Biochemist: The target is the major exported protein from Planctomycetota.

Target sequence: MAAYIKFDGVDGECLDKDHKKWSDLLSFSQGVHKPGGGATGSTRRRGDTILEDIQCVKELDKSSPKIAEAVCKGKVFPKVEIELTASYTDAGRVTYYRYELKNVSVTSYQIGGAGQADDVPTENFSLNFEEIKVTYTENDSAGKKKGNVEYSWKVEEGES

Starting minibinder: SARRRRDRRFLREDRRKAAEWRELARENERNGGRNPEVPPEFAELFFRIHRDQARGLAARLRRS

Predicted complex (target, then binder):
Amino acid sequence: MAAYIKFDGVDGECLDKDHKKWSDLLSFSQGVHKPGGGATGSTRRRGDTILEDIQCVKELDKSSPKIAEAVCKGKVFPKVEIELTASYTDAGRVTYYRYELKNVSVTSYQIGGAGQADDVPTENFSLNFEEIKVTYTENDSAGKKKGNVEYSWKVEEGES
Amino acid sequence: SARRRRDRRFLREDRRKAAEWRELARENERNGGRNPEVPPEFAELFFRIHRDQARGLAARLRRS
């Protein structure tokens, strides 16, 4: 399973021929909540939905200083792309998930995992975004495209 | 190895997230089939993505 991330205007060190200048991504995670709605104690909601910031883990590479700098400077990237490759069928079919995030802020950044002698240090960061488009693509074992489904959602802020 | 330990942690996280998204869908069913916080297609999509990531990690751990 392989995952890749690309920040608009920021080059990484990925060596995959289809992801030149991307970065390898170790982990991707997505959640959801409502603003101001306390855990389970709130009895009333305004109905607004916020996707939680995406949580990412990757090894350090030449993109790392730019990602850390983006937090400090409050930079908004016009686009961040994430691509995930998964295989889960007996026929060897490969599934692609492609995320296109629009107007992205890096809302946290942390370096971790420095204690292992045989590991490249890792970093954790969070992405907040205004719009998400996810494309799901299947290919057969010969590499021919079997199908493509696209979903998009413009996440709106809660009412004031 | 450190890589295997990291992969096991990611697997647990993906399984947990898949379960959380699935539980959200079940809560919507109990509440009359609606969850205004997330469009239904995205809830299903995020469940599927985390499930597929977990399956890939599990397969990799079996081969190593």

Every structure and binding outcome here comes from computation rather than experiment.

Suppose we introduce V38->A + E41->L + Q53->E into the binder. What happens to binding?

Structural biologist: Predicted binding drops sharply. Originally, V38 rests on target W153, E41 lies against target Y151, and Q53 hydrogen-bonds to the backbone of target F28. The variant cannot be placed reliably, so its contacts are unknown and no single mutation can be blamed. We keep the starting design.

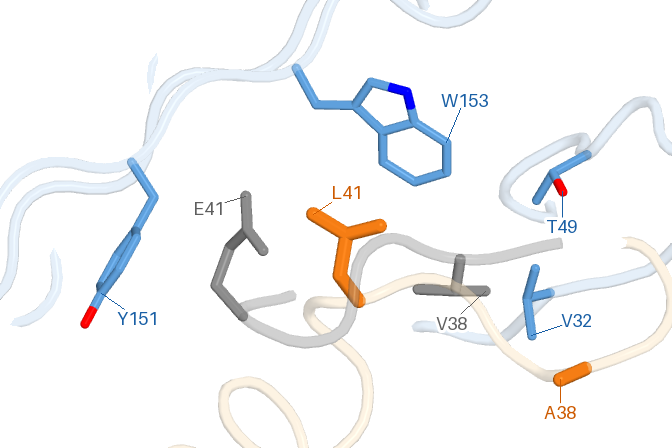
E41->L and V38->A, laid onto the earlier pose near target Y151 and W153, with old side chains gray, new ones orange and target residues blue. Each close-up shows one of several predicted models, with close polar atoms joined by dashes; the text counts only contacts that most of the models share.

Biochemist: Is the binder improved by E20->Q + E37->N + V38->I?

Structural biologist: It appears so in the predictions. In the loop, N37 adds a hydrogen bond to the backbone of target T49, while the larger I38 reaches beyond target W153 to V32 and T49. Q20 only grazes the target. Fuller loop packing plausibly helps, though the credit is shared. All three carry forward.

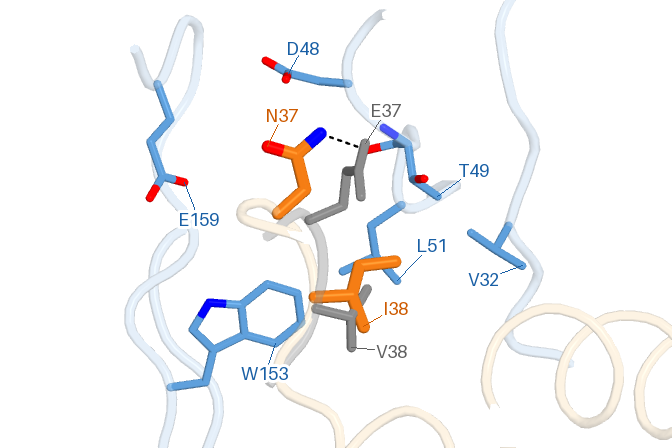
E37->N and V38->I near target V32, T49 and W153, with the old binder laid onto the new pose.

Biochemist: Is the D14->H variant a stronger binder?

Structural biologist: Yes, it is predicted to be stronger. In the first helix, D14 hardly reaches target F28, whereas H14 hydrogen-bonds to target S27 and lies against S29. A polar ring seems to suit these small hydroxyl side chains. H14 joins the best design so far.

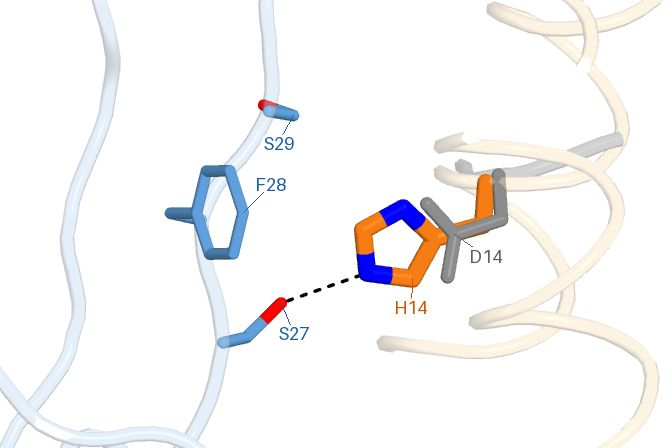
D14->H beside target S27, F28 and S29.

Biochemist: What happens to affinity with W21->L + P36->D + N37->H?

Structural biologist: Computed affinity falls. W21 covers target Q30, G31, V32 and L51 and hydrogen-bonds to the Q30 backbone; leucine, smaller and without a side-chain donor, keeps only V32. D36 loses proline's contact with target G47, and H37 trades backbone bonds to target G47 and T49 for a bond to D48. Any of these could contribute, and none is kept.

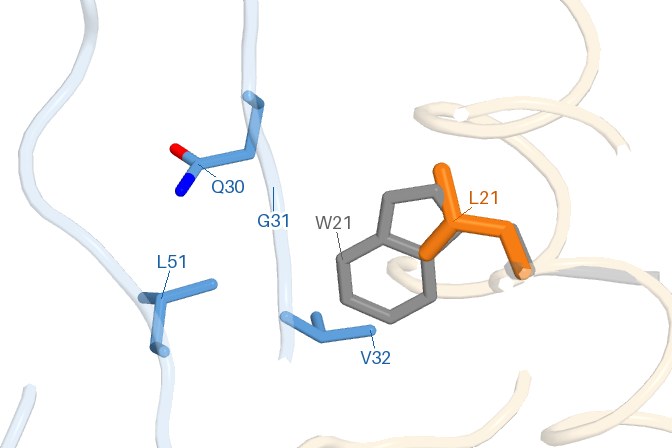
W21->L beside target Q30, G31, V32 and L51.

Biochemist: Is complex formation favored or disfavored by P39->Q?

Structural biologist: Disfavored, according to the model. Both residues lie against target W153, so the contacts don't explain it. Proline may hold the loop in a useful shape, and it stays.

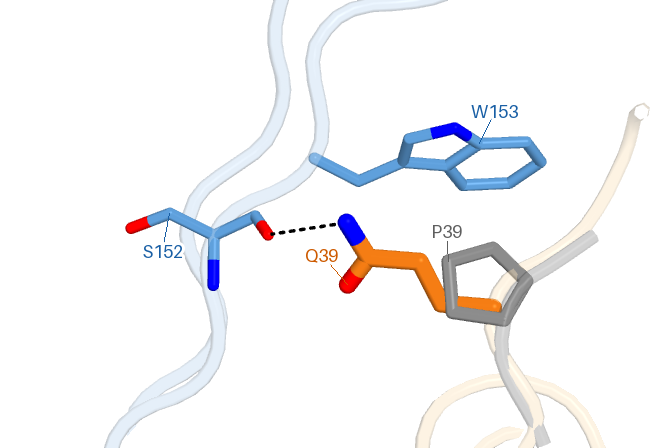
P39->Q near target S152 and W153.

Biochemist: Say we introduce K17->H + R34->E + I38->L. How does binding respond?

Structural biologist: It is expected to decrease. H17 extends lysine's contact with target G31 to S29 and Q30, and E34 newly meets target R46. But L38 keeps only target W153, letting go of T49, and binder N37 loses its bond to that residue's backbone. A looser loop may outweigh the gains, so we discard the set.

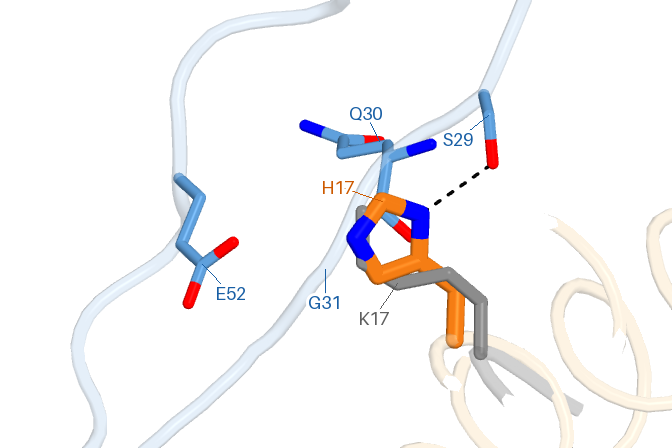
K17->H near target S29, Q30 and G31.

Biochemist: Does I49->M + D52->W + Q53->G improve the binder?

Structural biologist: It appears not; modelled binding is much worse. In the second helix, M49 loses isoleucine's packing on target Y97 and Y99. W52 spreads across target M1, L84 and A86 but gives up aspartate's hydrogen bond to Y97. G53 abandons target F28 and L84, and glycine also tends to destabilize helices. These mutations are dropped.

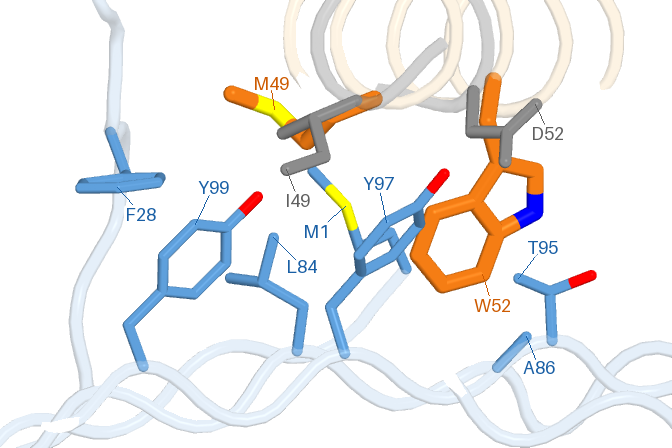
D52->W and I49->M near target F28, L84, Y97 and Y99.

Biochemist: Is the W21->I variant a stronger binder?

Structural biologist: No, it is predicted to be far weaker, with no dependable bound structure. This isolates position 21. Like leucine earlier, isoleucine offers neither tryptophan's broad face for target Q30 through V32 nor a donor for the Q30 backbone. Hydrophobicity alone seems insufficient, and W21 stays.

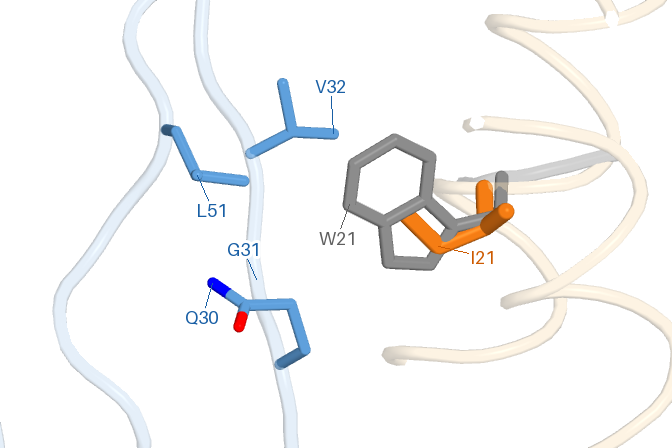
W21->I, laid onto the earlier pose beside target Q30, G31, V32 and L51.

Biochemist: What does K17->L + E27->W + L57->W do to affinity?

Structural biologist: Predicted affinity falls. Position 17 shifts from target G31 to S29. W27 sacrifices glutamate's salt bridge with target K34 and finds no lasting partner, while W57 only brushes target M1, where leucine packed. The added bulk seems to buy nothing, and we keep none of it.

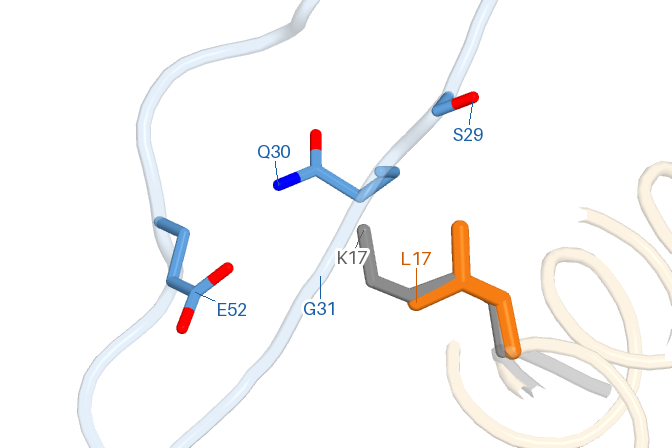
K17->L near target S29, Q30 and G31.

Biochemist: Is the complex favored or disfavored by N37->E + P39->M + Q53->Y?

Structural biologist: Strongly disfavored in the prediction. E37 loses the backbone bonds to target G47 and T49, and M39 leaves target W153. Y53 retains glutamine's packing on target M1, F28 and L84, with its backbone partner switching from F28 to L26. The loop's lost grip is a plausible cause, though untested alone. The set is rejected.

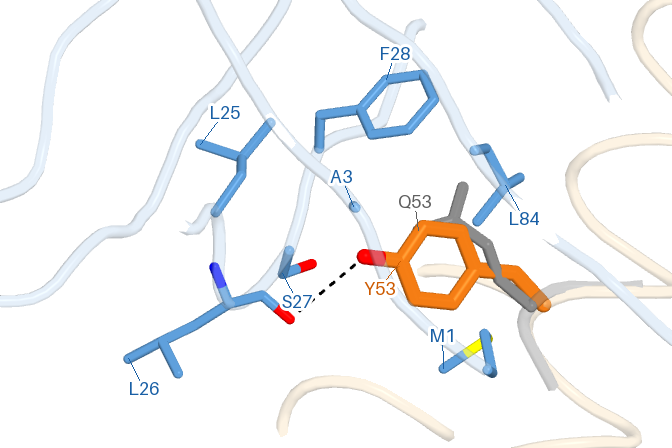
Q53->Y near target M1, L26, F28 and L84.

Biochemist: Suppose we make F10->M + E13->I + E41->R. What happens to binding?

Structural biologist: Computed binding decreases greatly. In the first helix, F10 spans target L26, S27 and V57, but M10 holds only V57. Position 13 still skims target S29, and position 41 still meets target Y151. Losing the ring is the clearest local change, although the others may matter. Nothing carries forward.

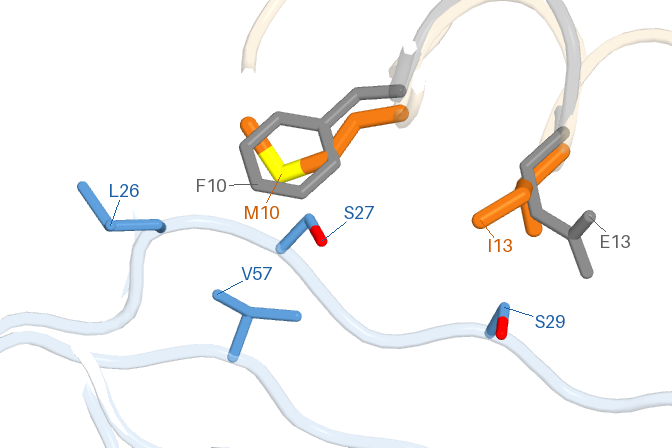
F10->M and E13->I near target L26, S27, S29 and V57.

Biochemist: Is the binder improved by R5->Y + F42->E + F46->Y?

Structural biologist: Apparently not; predicted binding is far worse. F42 sits among target I132, Y151, S152 and W153, whereas E42 retains only W153, with a hydrogen bond. Y46 moves from target Q30 and I132 to Y99 and V134, and position 5 stays clear of the target. A charge probably suits this hydrophobic patch poorly. We keep the earlier residues.

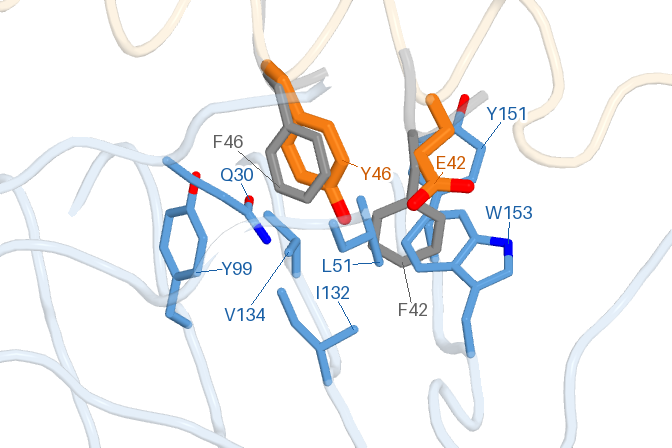
F46->Y and F42->E near target Y99, I132, Y151 and W153.

Biochemist: Does F46->T alone give a stronger binder?

Structural biologist: No, a weaker one is predicted. Threonine loses target I132 and scarcely reaches Q30, and binder F42 slips off target S152. The large nonpolar ring probably fills space that threonine cannot, so F46 remains.

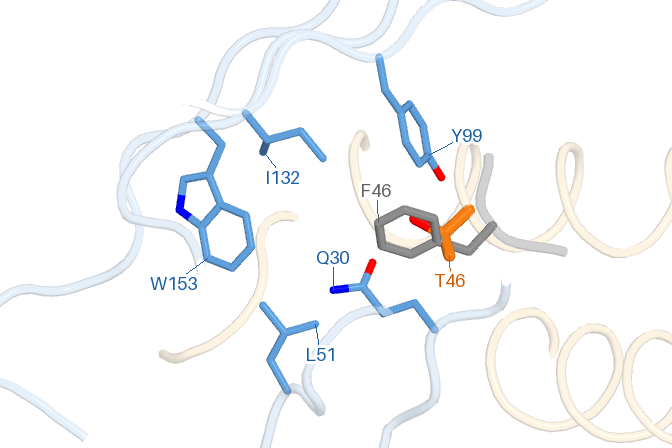
F46->T near target Q30 and I132.

Biochemist: What happens to affinity with F10->V?

Structural biologist: Modelled affinity falls. Valine loses target L26 and V57 and just grazes S27. As with methionine, a nonpolar replacement covers less than the ring does, which suggests that reach and shape matter. F10 stays.

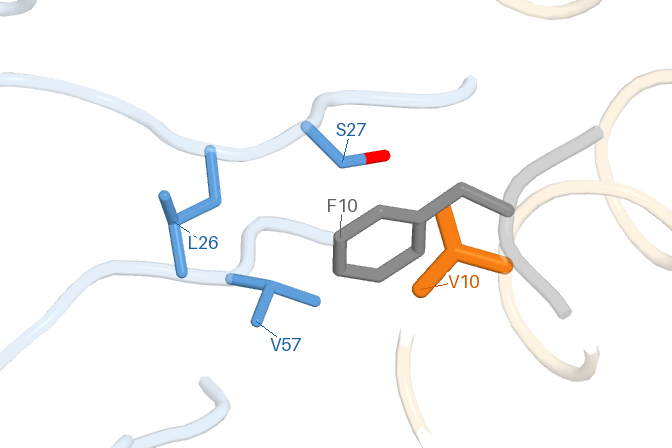
F10->V beside target L26, S27 and V57.

Biochemist: Is complex formation favored or disfavored by N28->Y + P36->A + Q53->I?

Structural biologist: Favored, by prediction. I53 gives up the hydrogen bond to the target F28 backbone but still packs on M1, F28 and L84, a nonpolar cluster that plausibly suits it. Y28 brushes target T49, and A36 loses target G47. Elsewhere, binder E13 and H14 gain hydrogen bonds to target S29 and the F28 backbone, respectively. Credit can't be divided, and all three enter the best design so far.

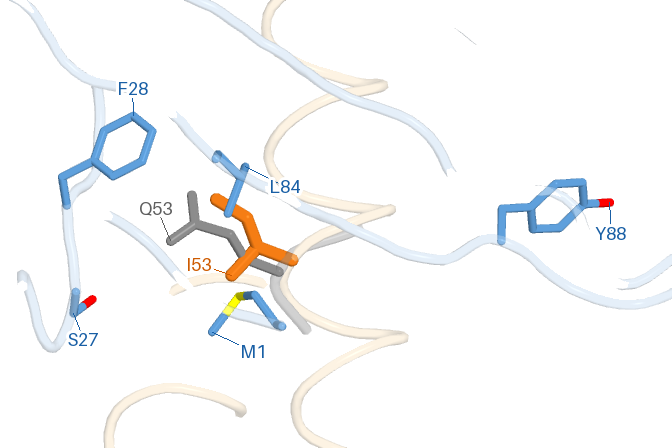
Q53->I near target M1, F28 and L84.

Biochemist: Say we introduce H50->N + D52->A + L57->V. What does binding do?

Structural biologist: Predicted binding stays about the same. N50 packs less than histidine but preserves the hydrogen bond to the target Q30 backbone. A52 loses target Y97, and V57 loses target M1. Those contacts may be dispensable, unless the effects offset one another. The best design so far is unchanged.

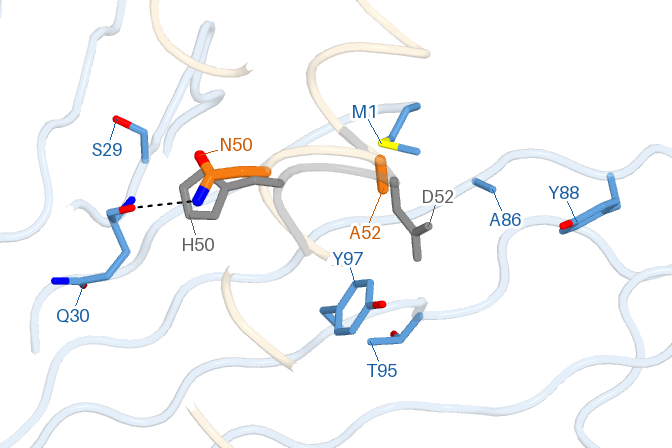
D52->A and H50->N near target S29, Q30 and Y97.

Biochemist: Does F42->Q + I49->Y + R60->V make a better binder?

Structural biologist: It appears not; the prediction is much worse and yields no trustworthy arrangement. Beforehand, F42 fills the patch around target I132 and W153, I49 rests on target Y97 and Y99, and R60 hardly meets target M1. A polar residue at 42 is again suspect, though tyrosine might also crowd position 49. We drop the set.

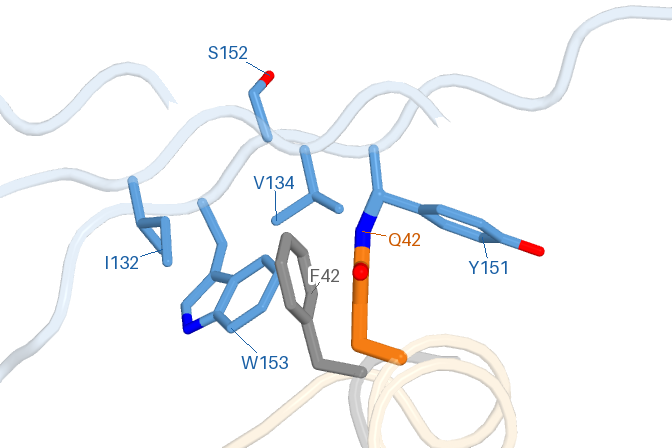
F42->Q near target I132, Y151 and W153.

Biochemist: Is the F10->L + E27->K + D52->Q variant stronger?

Structural biologist: No, it is expected to be far weaker. L10 loses target L26 and only skims S27 and V57. K27 swaps a salt bridge with target K34 for one with D48, and Q52 touches target Y97 without aspartate's hydrogen bond. Since that bond was lost at little apparent cost in the previous alanine variant, I suspect position 10 more. None is kept.

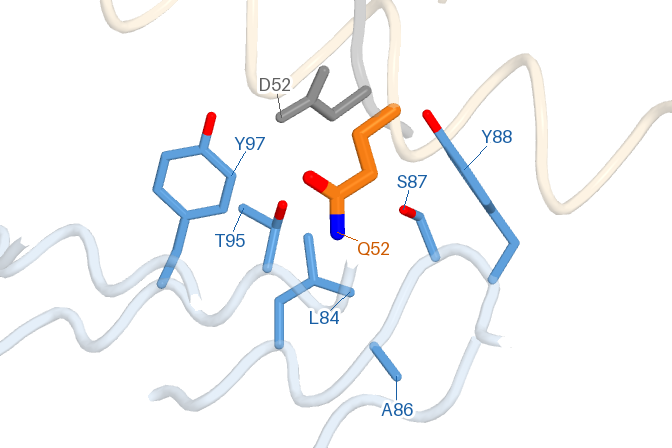
D52->Q near target L84 and Y97.

Biochemist: What happens to affinity with P39->E + L45->F + I49->M?

Structural biologist: Computed affinity falls steeply. E39 leaves target W153. F45 keeps target V134 but trades Y151 for Y97, Y99 and Y136, while M49 adds target F28. Meanwhile, binder F46 loses target I132, and H14 loses its backbone bond to target F28. The new packing may displace better contacts, and we reject it.

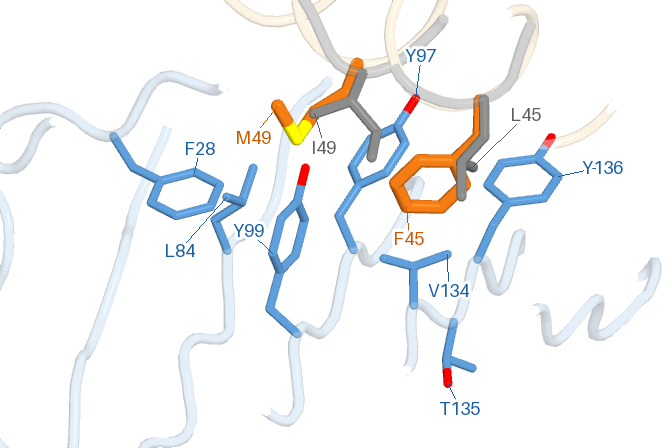
L45->F and I49->M near target F28, Y97, Y99 and V134.

Biochemist: Which design is best overall?

Structural biologist: The one carrying D14->H + E20->Q + N28->Y + P36->A + E37->N + V38->I + Q53->I. It is predicted to bind far better than the start, with a confidently modelled interface.

Final sequence: SARRRRDRRFLREHRRKAAQWRELAREYERNGGRNANIPPEFAELFFRIHRDIARGLAARLRRS

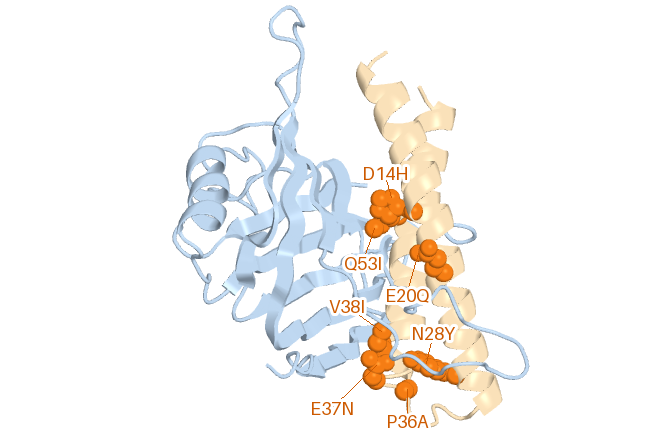
The whole final complex, with the target pale blue, the binder pale orange and side chains that differ from the start as orange spheres.

Biochemist: So what does this target want from a binder?

Structural biologist: In the first helix, the predictions favor rings: F10 over target L26 and V57, H14 hydrogen-bonding beside target F28 and S29, and W21 along target Q30 through V32. In the loop, they favor P39 against target W153 and, on evidence from combined mutations, N37 bonding to the target T49 backbone with I38 packed alongside.

In the second helix, they favor F42 and F46 around target I132, with aliphatic L45, I49 and I53 along the nonpolar surface running from target Y151 past Y97 to F28. Of these, only position 46 is tested alone. Positions 50, 52 and 57 look more tolerant of smaller residues.

The predictions argue against aliphatic replacements at 10 and 21, polar residues at 42 and 46, and giving up proline at 39. Extra bulk or new contacts tend not to pay when established packing is lost in exchange.